# Mutating an antibody Fv against an archaeal PaaI family thioesterase

The target was a PaaI family thioesterase from Archaea, possibly one domain of a longer protein. Its site was a patch of β-strands with neighbouring loops, where charged side chains surrounded a few hydrophobic ones.

Target sequence: MIGSDLFREHLEIKVDEIRDGYAKMSLEITTKHTNAHGFTHGGVLFALADCAFAEAVNFGKRQAVAIQVSINYLRPTSEGDILTAEATTVSDGKSLTLCSVTIKKEDKDVALFSGLAYKIRPDKKI

Starting Fv: VH: EVQLVESGGGLVQPGGSLRLSCAASGFTISTGPIHWVRQAPGKGLEWVASIRRRLDKSSYADSVKGRFTISADTSKNTAYLQMNSLRAEDTAVYYCARKDTDSDDPFHGRFLHYWGQGTLVTVSS VL: DIQMTQSPSSLSASVGDRVTITCRASQSIIGIRLAWYQQKPGKAPKLLIYSDSYLQSGVPSRFSGSRSGTDFTLTISSLQPEDFATYYCQQRYDSYSYTFGQGTKVELK

Modelled complex:
Amino acid sequence: MIGSDLFREHLEIKVDEIRDGYAKMSLEITTKHTNAHGFTHGGVLFALADCAFAEAVNFGKRQAVAIQVSINYLRPTSEGDILTAEATTVSDGKSLTLCSVTIKKEDKDVALFSGLAYKIRPDKKI
Amino acid sequence: EVQLVESGGGLVQPGGSLRLSCAASGFTISTGPIHWVRQAPGKGLEWVASIRRRLDKSSYADSVKGRFTISADTSKNTAYLQMNSLRAEDTAVYYCARKDTDSDDPFHGRFLHYWGQGTLVTVSS
Amino acid sequence: DIQMTQSPSSLSASVGDRVTITCRASQSIIGIRLAWYQQKPGKAPKLLIYSDSYLQSGVPSRFSGSRSGTDFTLTISSLQPEDFATYYCQQRYDSYSYTFGQGTKVELK
């Protein structure tokens, strides 16, 4: 994957590793990541997981789009927490790729994300 | 049990150098930021530097930029503050401190829940 | 850049007195949260109150925190002998630069 992801950059998400079907990313929760009550915004956790998912499924020249996503928020976080997201491929077929993304702080699960991606084939033959 | 233990303080002449250590136990230093906060004799608290080892990011107060370097060795679970070009106004007790990152309290915030005992640095001719 | 101004800088009080210490932020910022620390001579600071009003574990209930706009208040409802100390408020502005108030010394009258 080349170039910058402006949304990822805006959120200050760090890319730790990208491989085919795998990505790891990190984020520190700061004030910009909180809602009006000071809680970590759930959308930030989704964005962290989705960024890892996107890099895992779009590795190299592959182009895929998310068609189904679910996320479960398991543990609260607060400002100053450093989170890691680790995306792994669960199933990879001709048209569909399923990845899971685990977000952790310390060694504890913060959120679990499951993403189904459809592989784009603008000129598919056979 | 979380503990932070500072060491390496002492007497040094102006222009000299000193390296402080913050040995951590009960947590892994890469899981959250480590901070140095200093207190000059009879004065208030002043934040000095922070390191976010997992993010490869460090930050410094303006008063120490270019002279101090914060680092961490995850294999020794220890943070360091390298202090160069020391000045009389750097004389202080130096504390390391951190947030409790093992809490499920969403209001826990970026506050300094754990502090070491401090180590005294005296910069004097 | 957010300044934290504590008042008073010192006070004298008797055991049993109600003590109020105020910390004022120089401007209002959404999501600002304040902590209060107690420090005794020769000791590291100890967190008392976090996020404006929540008591840290092991802190006596005579301590309370409150907020009104940019004014944050630490109250000791009935001062005890072990409460003679210096108190600091603390917040941060955006990233990891921490801003402490200048401190309030509470002394025995």

Numbering runs sequentially along each chain, with no antibody scheme applied. Binding was never measured, and all structures and outcomes here came from a structure prediction model.

At the start, heavy CDR-H2 lay across the strands at target K14, S26, E28 and I82, while CDR-H3 followed the target loop from R75 to E79 and reached F39. Each mutant was built on and compared with the best design so far, called the reference. Residues labelled heavy or light belong to the antibody.

## Heavy P33I

Heavy P33, in CDR-H1, rested against target I82. With isoleucine there, computed binding went up, and this mutant became the reference.

Heavy I33 kept that contact and also reached target E28 and G80. The branched hydrophobic side chain probably filled space that the compact proline ring had left open, helped by the lack of a side chain on target G80.

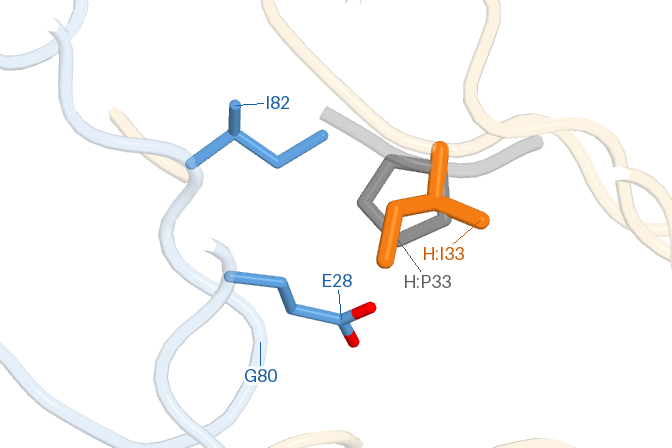
Heavy P33I beside target E28, G80 and I82, with the old side chain in gray, the new one in orange and the target in blue. Throughout, dashed lines are the polar contacts of just the one model drawn; the description keeps to bonds found in a majority of the models.

## Heavy G109N + light I32Y + light R92A

Heavy G109, in CDR-H3, only grazed target S78 and E79. Light I32 in CDR-L1 had no lasting contact, and light R92 in CDR-L3 formed a salt bridge with target E79. The mutant ranked far lower and was dropped.

The model could not place the antibody reliably. Losing the salt bridge or crowding the glycine position could have been responsible, but this combination could not separate them.

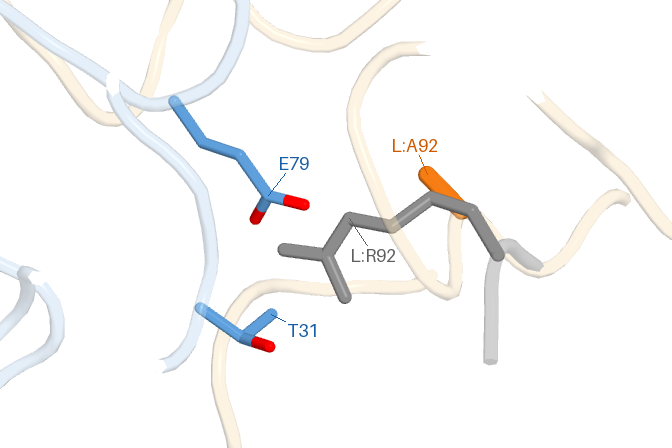
Light R92A in an overlay with target T31 and E79.

## Heavy F107R

Heavy F107, in CDR-H3, lay against target F39. Arginine left computed binding about level, so the reference stayed.

Heavy R107 leaned on the same ring. Its long side chain and flat guanidinium group can cover an aromatic surface, which may explain why it could stand in for phenylalanine.

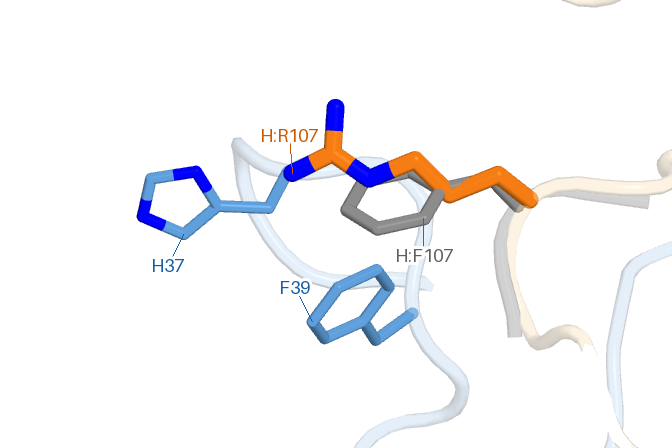
Heavy F107R near target H37 and F39.

## Heavy G109N

This mutant changed only heavy G109, the glycine skimming target S78 and E79. It was a much poorer predicted binder and was not kept.

No dependable binding mode emerged. Glycine takes little room and allows unusual backbone angles, so asparagine may have disturbed how CDR-H3 met the target loop in this background. This mutation could also have been enough to account for the earlier triple mutant's fall.

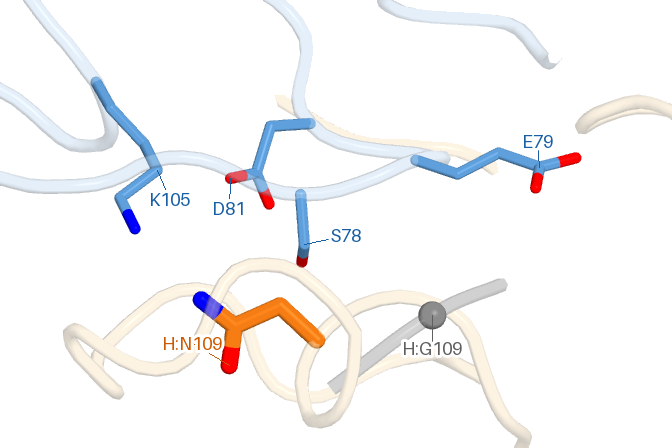
Heavy G109N in an overlay with target S78, E79, D81 and K105.

## Heavy R110L

Heavy R110, in CDR-H3, made a backbone-to-backbone hydrogen bond with target E79 and lay against E79 and G80. Computed binding went down sharply with leucine, and the arginine stayed.

The predicted complex became too uncertain to read contacts from. Leucine could in principle make the same backbone bond, so the side chain probably mattered: a long, positive group suits this acidic spot better than a shorter, greasy one.

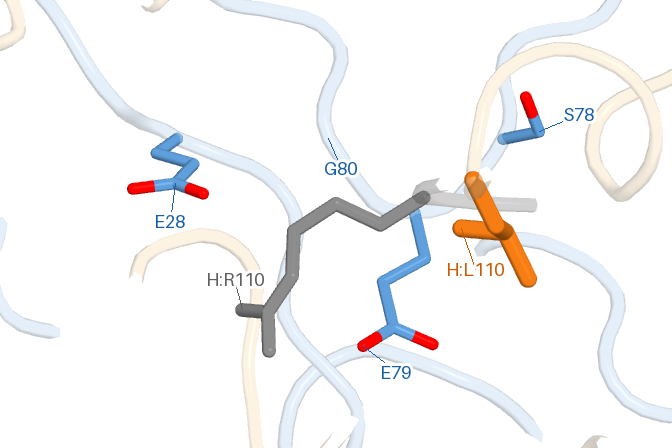
Heavy R110L in an overlay with target E28, S78, E79 and G80.

## Heavy K99R + heavy P106G + light R92S

Heavy K99, in CDR-H3, formed a salt bridge with target D81 and hydrogen bonds to S78 and the E79 backbone. Heavy P106 sat against target F39 and P76, and light R92 paired with target E79. Together these mutations ranked far lower, and none was retained.

The antibody had no clear placement. Arginine may not have fitted the lysine's polar niche, and glycine would have removed both the proline's packing surface and its rigidity. Neither explanation was tested alone.

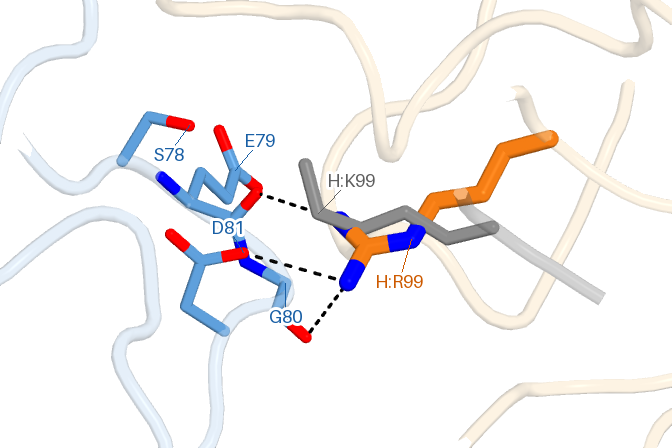
Heavy K99R with target S78, E79, G80 and D81.

## Heavy G32V + heavy R54K + light R92N

Heavy G32, in CDR-H1, brushed target I82. Heavy R54, in CDR-H2, lay on target S26, I82 and T84, close to the like charge of K24, while light R92 still bridged to target E79. This was a better predicted binder and became the reference.

Heavy V32 lightly touched target I82 and E106. Heavy K54 lost T84 and remained near K24, and light N92 hydrogen-bonded to target E79. A salt bridge from heavy R98 to target E106 disappeared. These contacts did not readily explain the gain, though they showed that the light R92 salt bridge was dispensable in this combination.

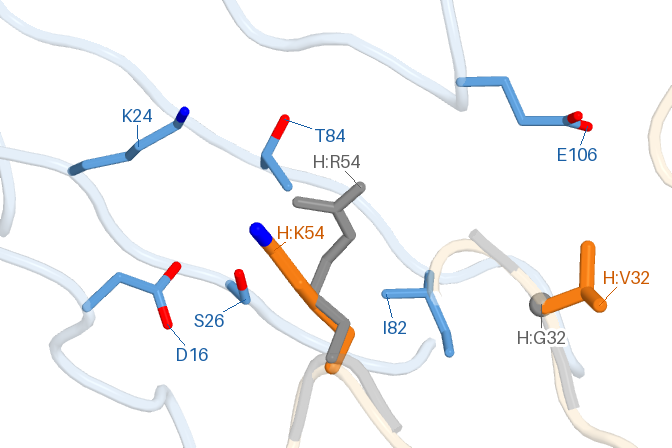
Heavy R54K and heavy G32V with target D16, K24, S26, I82, T84 and E106.

## Heavy K54Q + heavy G109N + light I32Y

Heavy K54 lay on target S26 and I82 beside K24. Heavy G109 now hydrogen-bonded through its backbone to target S78, and light I32 still had no steady partner. The mutant ranked about the same, leaving the reference in place.

Heavy Q54 hydrogen-bonded to target D16 and S26 and packed against I82 and T84. Heavy N109 only skimmed the target, light Y32 found no partner, and heavy K99 lost its bond to target S78. A gain at heavy 54 may have offset a cost at heavy 109. Either way, the earlier harm from G109N depended on its context.

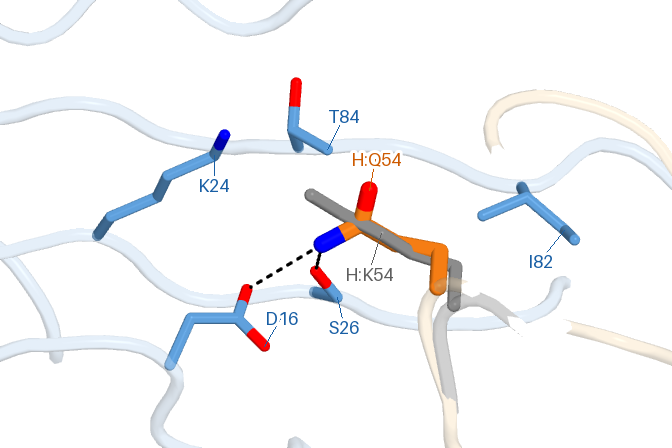
Heavy K54Q among target D16, K24, S26, I82 and T84.

## Heavy K54Q + heavy D100S + heavy T101D + heavy F107R

Heavy K54 again started next to target K24. In CDR-H3, heavy D100 had no stable contact, heavy T101 hydrogen-bonded to target K105 and E106, and heavy F107 covered target F39. Computed binding went up, and all four mutations were carried forward.

Heavy Q54 again bonded to target D16 and S26, heavy S100 stayed clear, heavy D101 barely reached target E106, and heavy R107 kept F39. Heavy R98 regained its salt bridge with target E106, while heavy D102 lost one with K108. The backbone bond to target S78 passed from heavy G109 to heavy P106.

Glutamine plausibly helped by replacing a repelled positive charge with an amide that can donate and accept hydrogen bonds. It was never tried alone, however, so the credit belonged to the set.

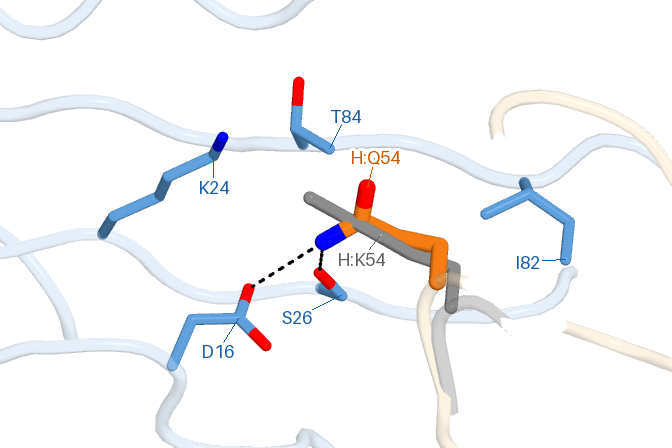
Heavy K54Q with target D16, K24, S26, I82 and T84 around it.

## Heavy I33R

Heavy I33 nestled against target E28, G80 and I82. Arginine made a far poorer predicted binder, so isoleucine remained.

No trustworthy complex was predicted. Although target E28 offered an opposite charge, heavy R52 already paired with it. The space probably suited a modest nonpolar side chain, with proline underfilling it and arginine too long and charged.

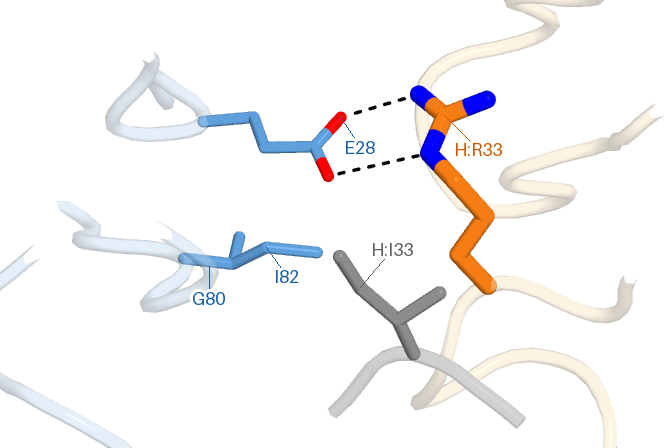
Heavy I33R next to target E28, G80 and I82.

## Heavy F27G + heavy T31V + heavy R98S + heavy G109I

Three of these residues met target E106: heavy F27 faintly, heavy T31 by packing and heavy R98 through a salt bridge. Heavy G109 grazed target S78 and E79. The mutant ranked much lower and was set aside.

Its position on the target was unresolved. Possible causes included lost charge pairing, a bulky residue at heavy 109, and removal of a phenylalanine that commonly supports the CDR-H1 fold.

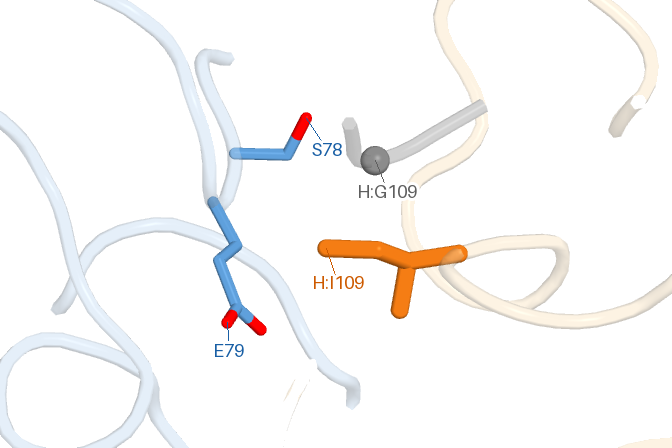
Heavy G109I beside target S78 and E79.

## Heavy D56V + heavy S103A + heavy P106Q + light R33F

Heavy D56, in CDR-H2, formed a salt bridge with target K14, and heavy S103 made only glancing contacts. Heavy P106 packed against target F39 and P76 and bonded to S78, while light R33 rested on target H37. Computed binding went down steeply, and the reference was unchanged.

The model settled on no convincing arrangement. Valine could not have paired with the lysine, and glutamine may have loosened the loop. Both mutants that replaced heavy P106 fared badly, but each carried other mutations.

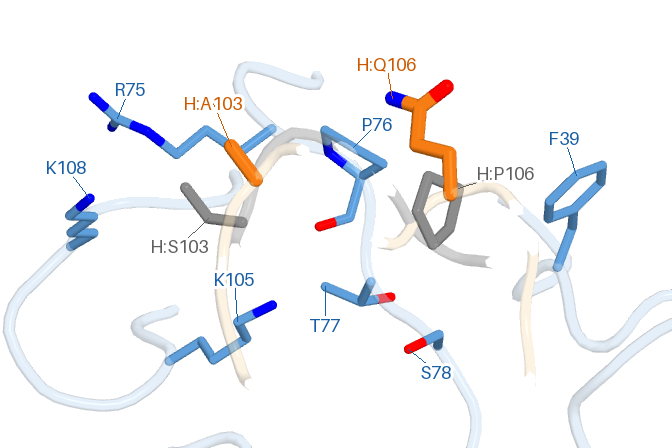
Heavy P106Q and heavy S103A in an overlay with target F39, R75, P76, T77, S78, K105 and K108.

## Heavy S103Y + light R33K + light Y93N

Heavy S103 hovered near target R75, P76, K105 and K108. Light R33 touched target H37, and light Y93 had no consistent contact. The mutant was a comparable predicted binder and was not adopted.

Heavy Y103 packed against target K105, E106 and K108 and hydrogen-bonded to E106. Light K33 only brushed target A36 and H37, and light N93 remained unengaged. The tyrosine's contacts may have been worth little on these flexible, charged side chains, or been cancelled by the light chain mutations.

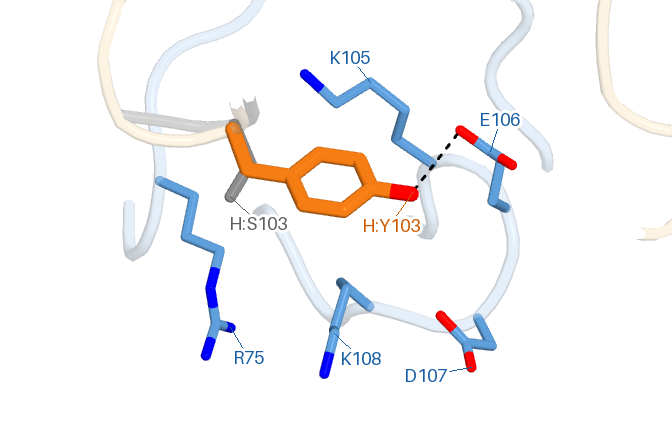
Heavy S103Y near target R75, K105, E106, D107 and K108.

## Heavy L55W + heavy D102E + heavy G109H

Heavy L55, in CDR-H2, lay across target K14, S26 and E28. Heavy D102 had no steady contact by now, and heavy G109 lightly met target S78 and E79. This combination ranked far lower and was discarded.

The antibody shifted on the target. Heavy W55 added target L27 and I82 and a backbone hydrogen bond to K14, while heavy E102 stayed free and heavy H109 barely made contact. Light Y96 reached target E28, but heavy I33 lost E28 and G80, and heavy V32 lost E106. Bulk at heavy 55 or 109 may have displaced CDR-H1, at a cost the new contacts did not repay.

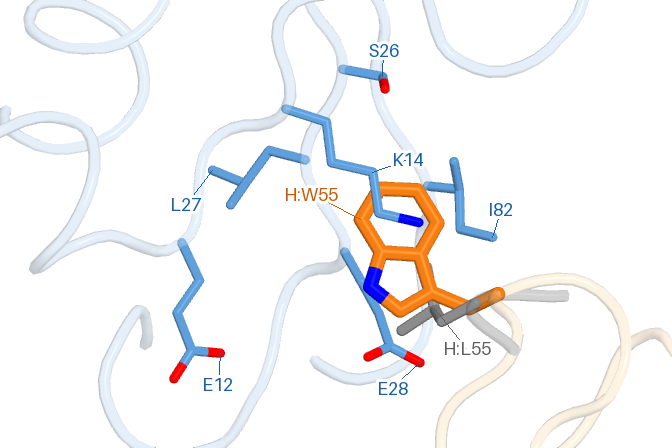
Heavy L55W in an overlay with target E12, K14, S26, L27, E28 and I82.

## The best design and what the target wants

The best design carried heavy G32V + P33I + R54Q + D100S + T101D + F107R, with light R92N. It was a far better predicted binder than the starting Fv, and its interface was modelled with confidence.

Final Fv: VH: EVQLVESGGGLVQPGGSLRLSCAASGFTISTVIIHWVRQAPGKGLEWVASIRRQLDKSSYADSVKGRFTISADTSKNTAYLQMNSLRAEDTAVYYCARKSDDSDDPRHGRFLHYWGQGTLVTVSS VL: DIQMTQSPSSLSASVGDRVTITCRASQSIIGIRLAWYQQKPGKAPKLLIYSDSYLQSGVPSRFSGSRSGTDFTLTISSLQPEDFATYYCQQNYDSYSYTFGQGTKVELK

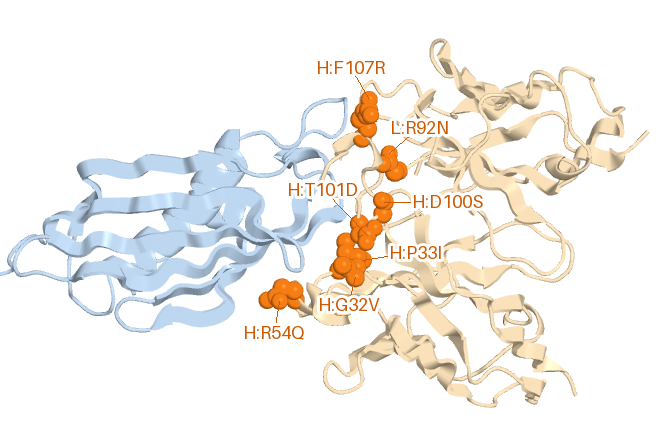
The whole final complex, with the target in pale blue, the antibody in pale orange and side chains that differ from the start as orange spheres.

The predictions favored an interface carried mainly by the heavy chain. The clearest preferences, from single mutations, were a branched hydrophobic residue at heavy 33 over target G80 and I82, and arginine rather than leucine at heavy 110 beside target E79. Target F39 accepted either phenylalanine or arginine at heavy 107.

Less directly, they favored a neutral hydrogen-bonding side chain at heavy 54, between target D16, K24 and S26, with leucine at heavy 55 and proline at heavy 106. The best design also matched the site's charges: heavy R52 with target E28, heavy D56 with K14, heavy R98 with E106, and heavy K99 with D81.

The predictions argued against arginine at heavy 33 and for caution in replacing heavy G109, which was tolerated in only one combination. Adding large aromatic residues for extra contacts brought no predicted gain in the combinations tried.